The target is an Asp23/Gls24 family envelope stress response protein from Pseudonocardiaceae: MTTVAELAHRIAHAVSADPAVARLDAGSLGLVATYVPGGKVAGVRVASPTGPVVLGVVLYLDRPLPEVTARLRELVRSVAGDMAVNVEVAGVVSTVDDAGELPPR

The starting antibody Fv, with heavy (H:) and light (L:) chains each numbered sequentially: VH: QVQLVQSGAEVKKPGASVKVSCKASGYDFTNFYMNWVRQAPRQGLEWMGMINPDDGDTRYAQKFKDRVTMTRDTSTSTVYMELSSLRSEDTAVYYCARGKIVDDQPIMYYWGQGTLVTVSS VL: DIVMTQTPLSLSVTPGQPASISCRSSESLDRPFIPPQLYWYLHKPGQPPQLLIYLLSLRFSGVPDRFSGSGSGTDFTLKISRVEAEDVGVYYCMQSLQYPPTFGGGTKVEIK

All structures and effects on binding described here come from computed models of the complex, and none has been measured.

What does H:K100I + L:F33Y do to the starting design?

Result: The pair is predicted to impair binding. In CDR-H3, H:K100 hydrogen-bonds to the backbone of target S16, D18 and V21, where a helix runs into a loop, and an isoleucine side chain cannot donate such bonds. In CDR-L1, L:F33 rests against target E6 and makes a backbone hydrogen bond to R10. The mutant cannot be placed reliably on the target, so the starting design remains the incumbent.

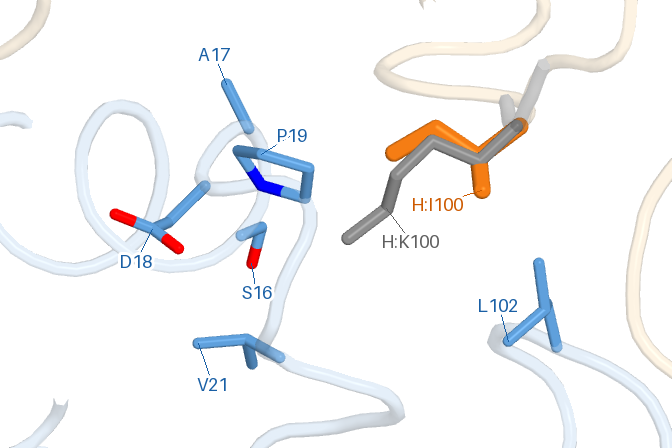
H:K100I overlaid on the earlier pose near target S16, D18 and V21, with the old side chain gray, the new one orange and target residues blue. Only one of the repeated predictions is pictured each time, with dashes for its possible hydrogen bonds; the discussion ignores those that don't recur across predictions.

How does H:D55A + H:K100R fare?

Result: Predicted affinity is lower, and the incumbent stays. H:D55 in CDR-H2 has no lasting target contact, which makes the lysine replacement the likelier cause. Arginine keeps the charge, but its broad, flat tip may fit the target's backbone carbonyls less well than lysine's compact amine. With two mutations and no dependable model, that remains an inference.

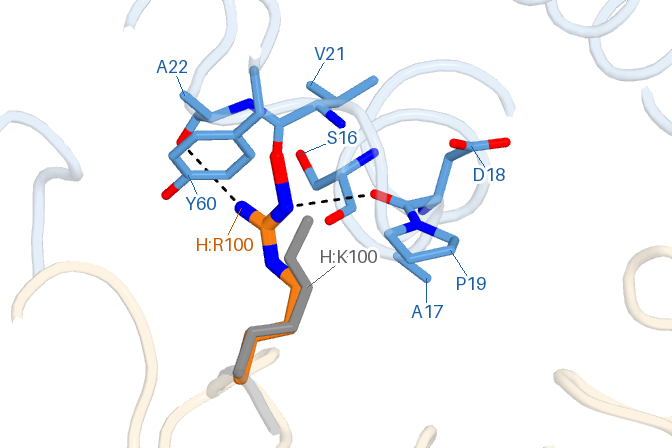
H:K100R beside target S16, D18, V21 and Y60.

What follows from H:Y109K + L:Y54Q?

Result: The modelled interface deteriorates, and neither mutation is kept. H:Y109 in CDR-H3 hydrogen-bonds to the backbone of target A17 and lies against P19, while framework residue L:Y54 covers target A17 and bonds to D18. Flexible polar side chains probably shelter this small nonpolar patch less well than rings do, though the mutant's placement is too uncertain to show it.

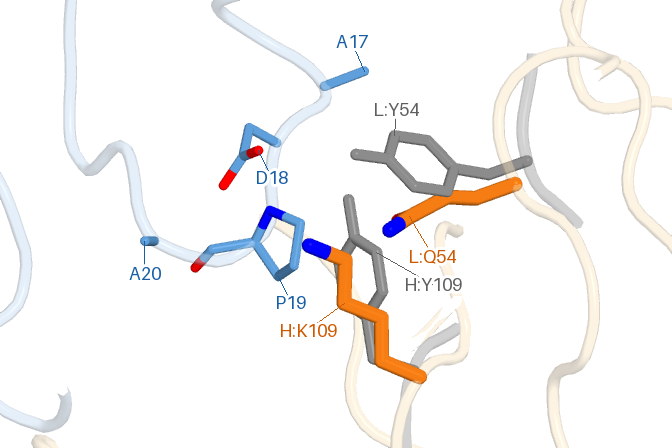
H:Y109K + L:Y54Q overlaid on the earlier pose near target A17, D18 and P19.

What is the effect of H:V102F in CDR-H3?

Result: It is predicted to be damaging and is dropped. The valine sits against target A17, whose methyl group lets the binder come close to the helix. Phenylalanine yields no convincing complex. Since both side chains are hydrophobic, excess bulk is the plausible problem.

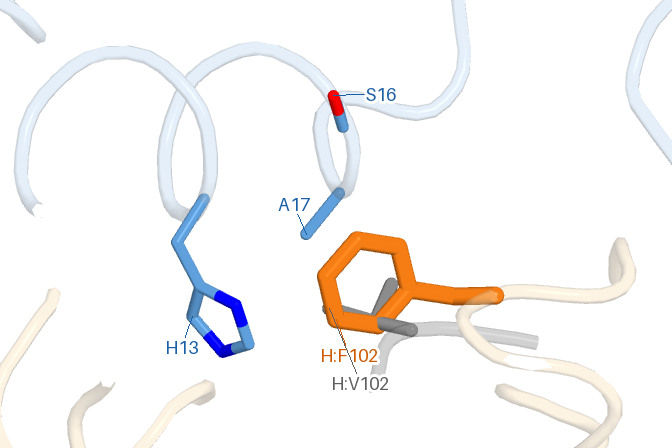
H:V102F with target H13, S16 and A17.

How does L:I34L + L:F60A compare with the incumbent?

Result: Predicted affinity falls, so the incumbent stands. L:I34 in CDR-L1 contacts target H13, and L:F60 in CDR-L2 contacts target P19. Alanine removes an aromatic face well suited to proline, while leucine shifts the branch point beside the histidine. Either could matter, and the mutant has no trustworthy pose to separate them.

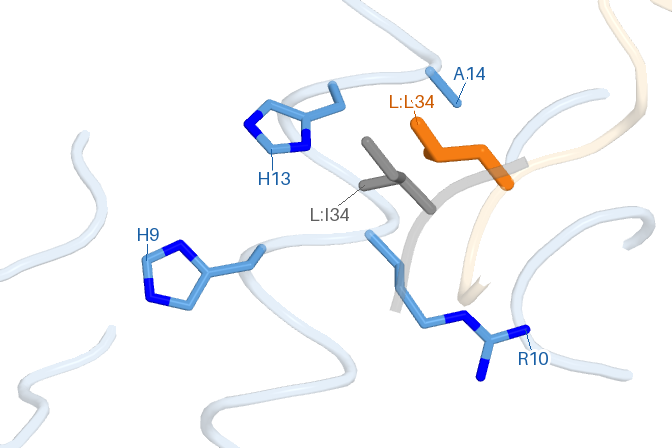
L:I34L near target H9, R10, H13 and A14.

What does L:F33Y do alone?

Result: It is predicted to be tolerated, with no gain to carry forward. Tyrosine still lies against target E6 and also reaches H9, though the backbone bond to R10 disappears. On the other binder chain, H:Y33 picks up target P103. This outcome points to H:K100I as the harmful member of the first pair.

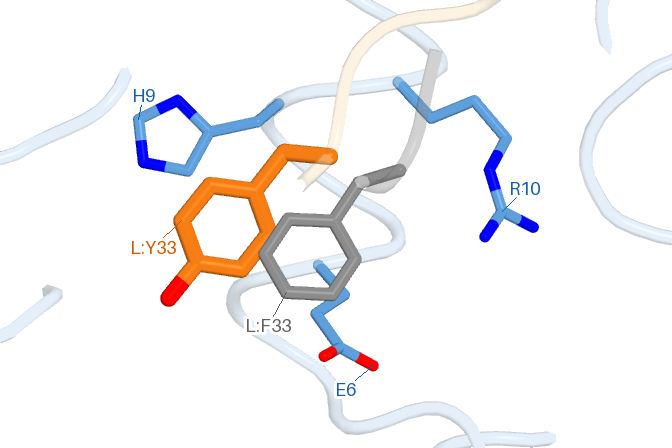
L:F33Y alongside target E6, H9 and R10.

What happens with H:D28T in CDR-H1?

Result: Predicted binding is about the same, and the incumbent is retained. Aspartate rests on target T95, whereas threonine hydrogen-bonds to target D62 in a shifted pose. Trading the negative charge for a small polar group appears merely to exchange one contact for another.

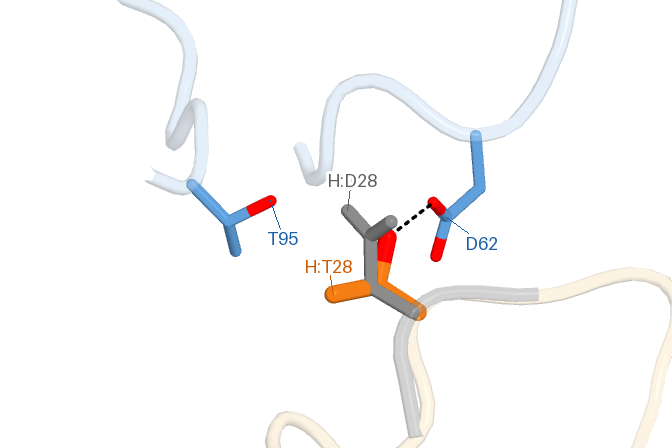
H:D28T near target D62 and T95, with the old binder overlaid on the new pose.

How does the design respond to L:I34R + L:L58N?

Result: The combination is predicted to be damaging and is set aside. L:I34 leans on target H13, and L:L58 in CDR-L2 meets the helical target residue L75. No reliable arrangement emerges for the mutant. Putting charged or polar groups in place of these hydrocarbon contacts is a likely cause, but each mutation's share is unknown.

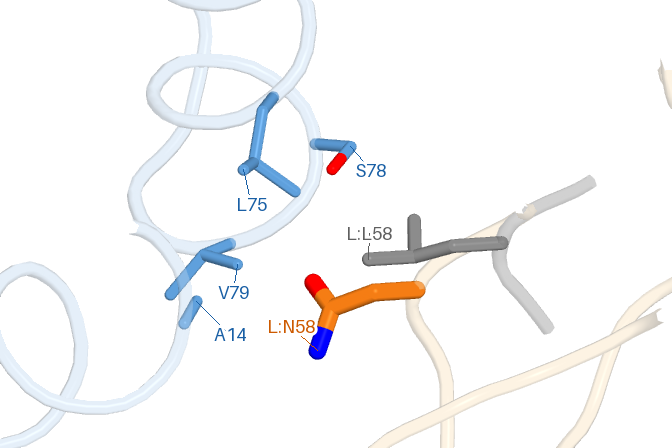
L:L58N among target A14, L75, S78 and V79.

What comes of H:D55E + H:I107F?

Result: Predicted affinity is essentially unchanged, so neither is adopted. H:E55, like the aspartate, finds no stable partner. H:F107 in CDR-H3 settles against target A17, which the isoleucine only grazes. H:K100 also gains contact with A17, and the H:G26 backbone bonds to target T95. Losses may offset these gains: H:Y109 gives up its bond to target A17, H:D103 its packing against H13, and L:L55 its contact with A14.

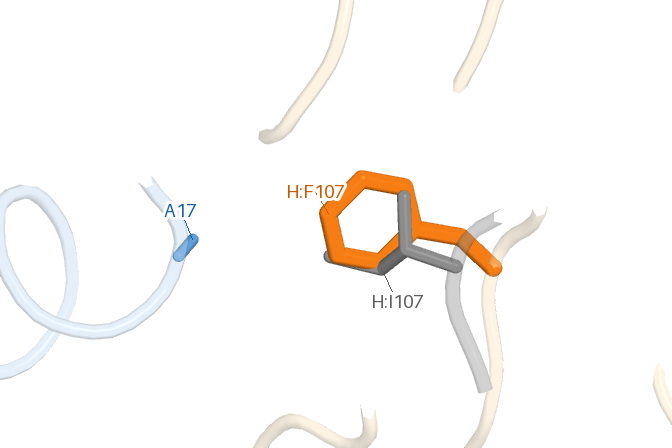
H:I107F next to target A17.

What about L:F33K + L:I34L in CDR-L1?

Result: These mutations are predicted to impair binding and are discarded. The original residues lie along the target helix at E6, R10 and H13, but the mutant's position is unresolved. Since tyrosine is tolerated at L:33, loss of the ring may be responsible. However, L:I34L also appears in an earlier unfavorable pair and cannot be cleared.

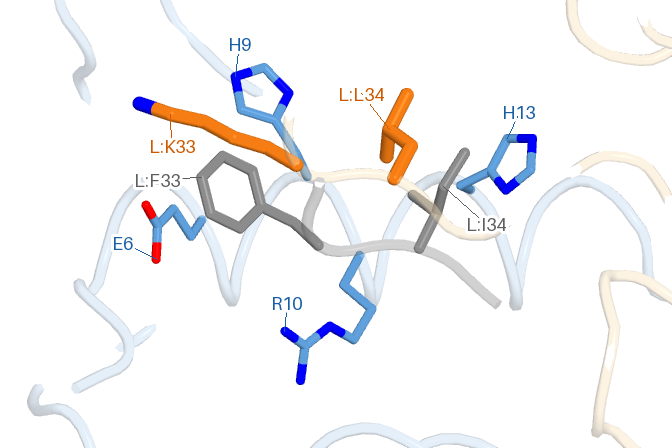
L:F33K + L:I34L with target E6, H9, R10 and H13.

What does H:G26I + H:D28I do in CDR-H1?

Result: The modelled interface improves greatly, and this mutant becomes the incumbent. H:I26 brushes target T95, where glycine makes no stable contact, and H:28 moves from T95 to target Y60, a strand residue whose ring suits a hydrophobic partner. As the pose shifts, the H:T30 backbone bonds to Y60, H:N31 bonds to the backbone of target A22, and H:I107 closes onto target A17. The benefit may come from reseating the loop as much as from either side chain.

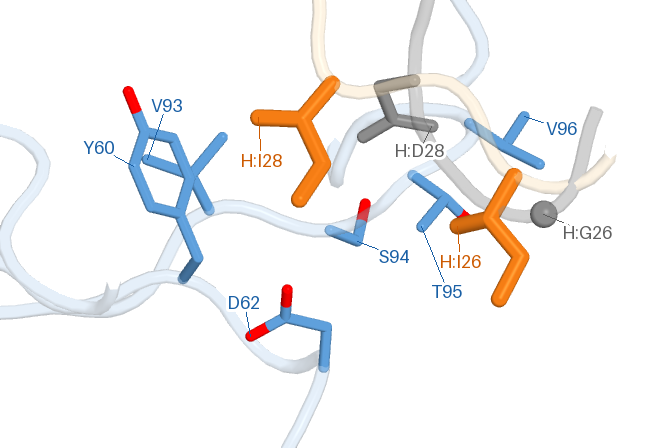
H:G26I + H:D28I near target Y60, D62 and T95.

How does H:P53F + H:Y109I fare on this background?

Result: Predicted affinity is far lower, and the incumbent holds. Isoleucine lacks both the hydroxyl that H:Y109 offers the backbone of target A17 and the ring it lays against P19. H:P53 has no regular target contact, but replacing a proline could reshape CDR-H2. As in the other pair that removes H:Y109, no credible complex results, which suggests without proving that the tyrosine matters.

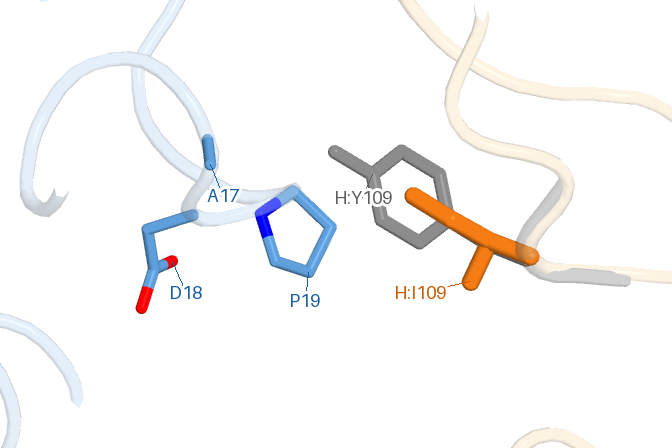
H:Y109I overlaid on the earlier pose beside target A17, D18 and P19.

What is the effect of H:I26G + H:D54E?

Result: The modelled interface deteriorates, so the pair is rejected. The faint contacts of H:I26 with target T95 and of H:D54, in CDR-H2, with target R105 both vanish. The pose moves, and although H:N31 now lies against target Y60, the hydrogen bonds from H:T30 to Y60 and from H:N31 to target A22 are lost.

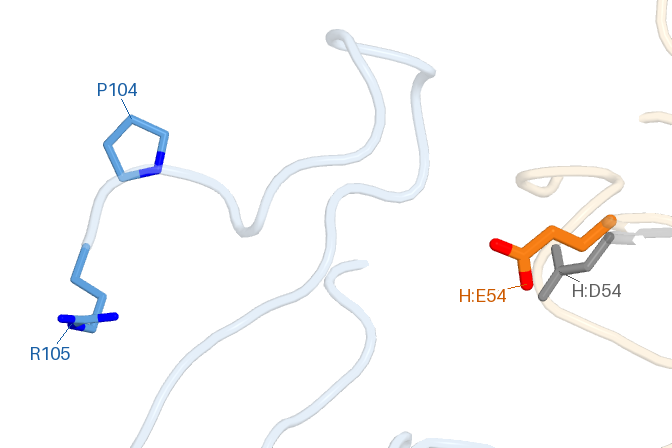
H:D54E near target P104 and R105.

And what happens with H:I26G + L:Q37A?

Result: This pair is predicted to impair binding too, leaving the incumbent in place. L:Q37 in CDR-L1 only skims target H13 in the incumbent, and alanine loses that touch. H:N31 gains packing against target Y60 and H:K100 against A17, but the pose shifts and the same H:T30 and H:N31 bonds disappear. Both mutants restore H:G26, suggesting that isoleucine positions CDR-H1 better than flexible glycine, although neither isolates it.

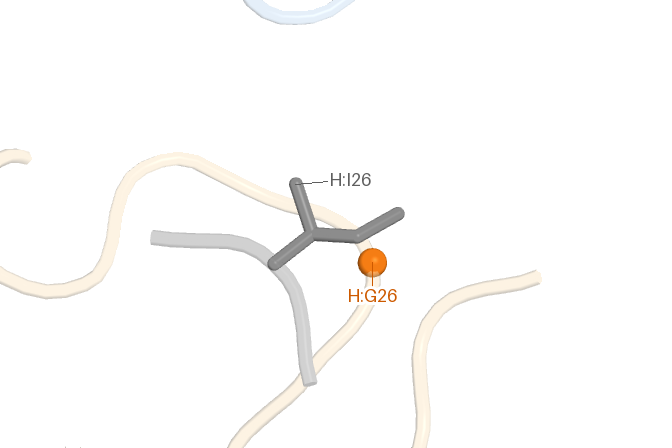
H:I26G, with the old binder overlaid on the new pose and no target residue close enough to draw.

What does L:R31S do in CDR-L1?

Result: It is predicted to be advantageous and joins the incumbent. Arginine has no consistent partner, whereas the serine's backbone hydrogen-bonds to target R10. In the adjusted pose, the L:I34 backbone also bonds to R10, and L:P35 nestles against target R10 and H13. Because the new bonds use the binder's backbone, the gain plausibly comes from removing bulk and positive charge near a target arginine.

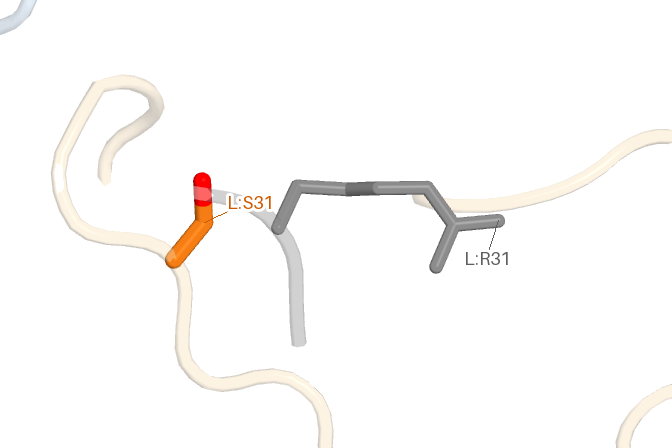
L:R31S, with no target residue close enough to draw.

How does H:I28M + H:I101V compare?

Result: Predicted affinity is higher, and both mutations are kept. H:I28 touches target Y60 and T95 in the incumbent, while the longer, unbranched methionine retains only T95. H:101 in CDR-H3 has no steady contact as either residue. Elsewhere, H:Q105 comes to rest on target H13 and L:I34 loses its bond to target R10. These contacts do not clearly explain the gain or assign it to either mutation.

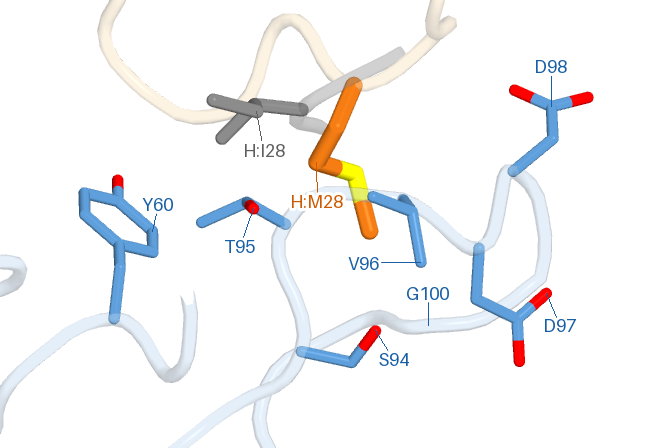
H:I28M near target Y60, S94, T95 and V96.

Which design comes out best overall?

It carries H:G26I + H:D28M + H:I101V + L:R31S, has a confidently modelled interface, and is predicted to bind far better than the start: VH: QVQLVQSGAEVKKPGASVKVSCKASIYMFTNFYMNWVRQAPRQGLEWMGMINPDDGDTRYAQKFKDRVTMTRDTSTSTVYMELSSLRSEDTAVYYCARGKVVDDQPIMYYWGQGTLVTVSS VL: DIVMTQTPLSLSVTPGQPASISCRSSESLDSPFIPPQLYWYLHKPGQPPQLLIYLLSLRFSGVPDRFSGSGSGTDFTLKISRVEAEDVGVYYCMQSLQYPPTFGGGTKVEIK

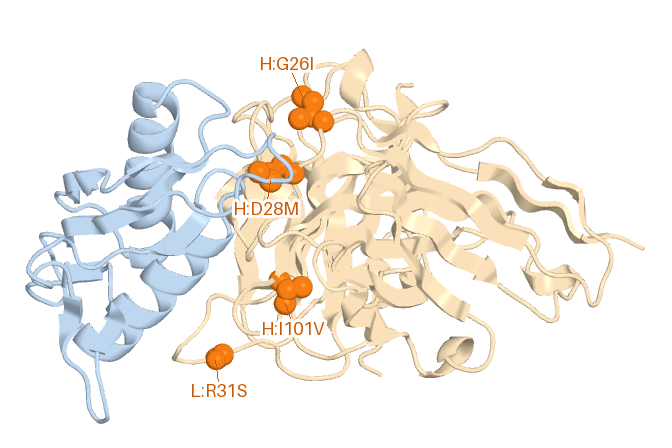
The whole final complex, with the target pale blue, the binder pale orange and side chains that differ from the start as orange spheres.

What does this target want from a binder?

Around target S16 to V21, the predictions favor lysine at H:100 to bond to the exposed backbone and a compact valine at H:102 against the helix. Paired mutations also support keeping the aromatic H:Y109 and L:F60 against target P19, and the hydrophobic L:I34 and L:L58 against target H13 and L75, respectively.

Along the target helix from E6 to H13, the models favor a small, neutral serine at L:31, with the CDR-L1 backbone meeting R10. They accept phenylalanine or tyrosine at L:33, while H:D103 and L:Q37 supply hydrogen bonds to the target histidine H13. Near target Y60 and T95, they prefer hydrophobic residues at H:26 and H:28 together, with H:T30 and H:N31 placed to hydrogen-bond.

The predictions argue against a bulky ring at H:102 and arginine at L:31. Less directly, they caution against glycine at H:26, replacing H:K100 even with arginine, and exchanging the aromatic and aliphatic contacts for charged or polar side chains.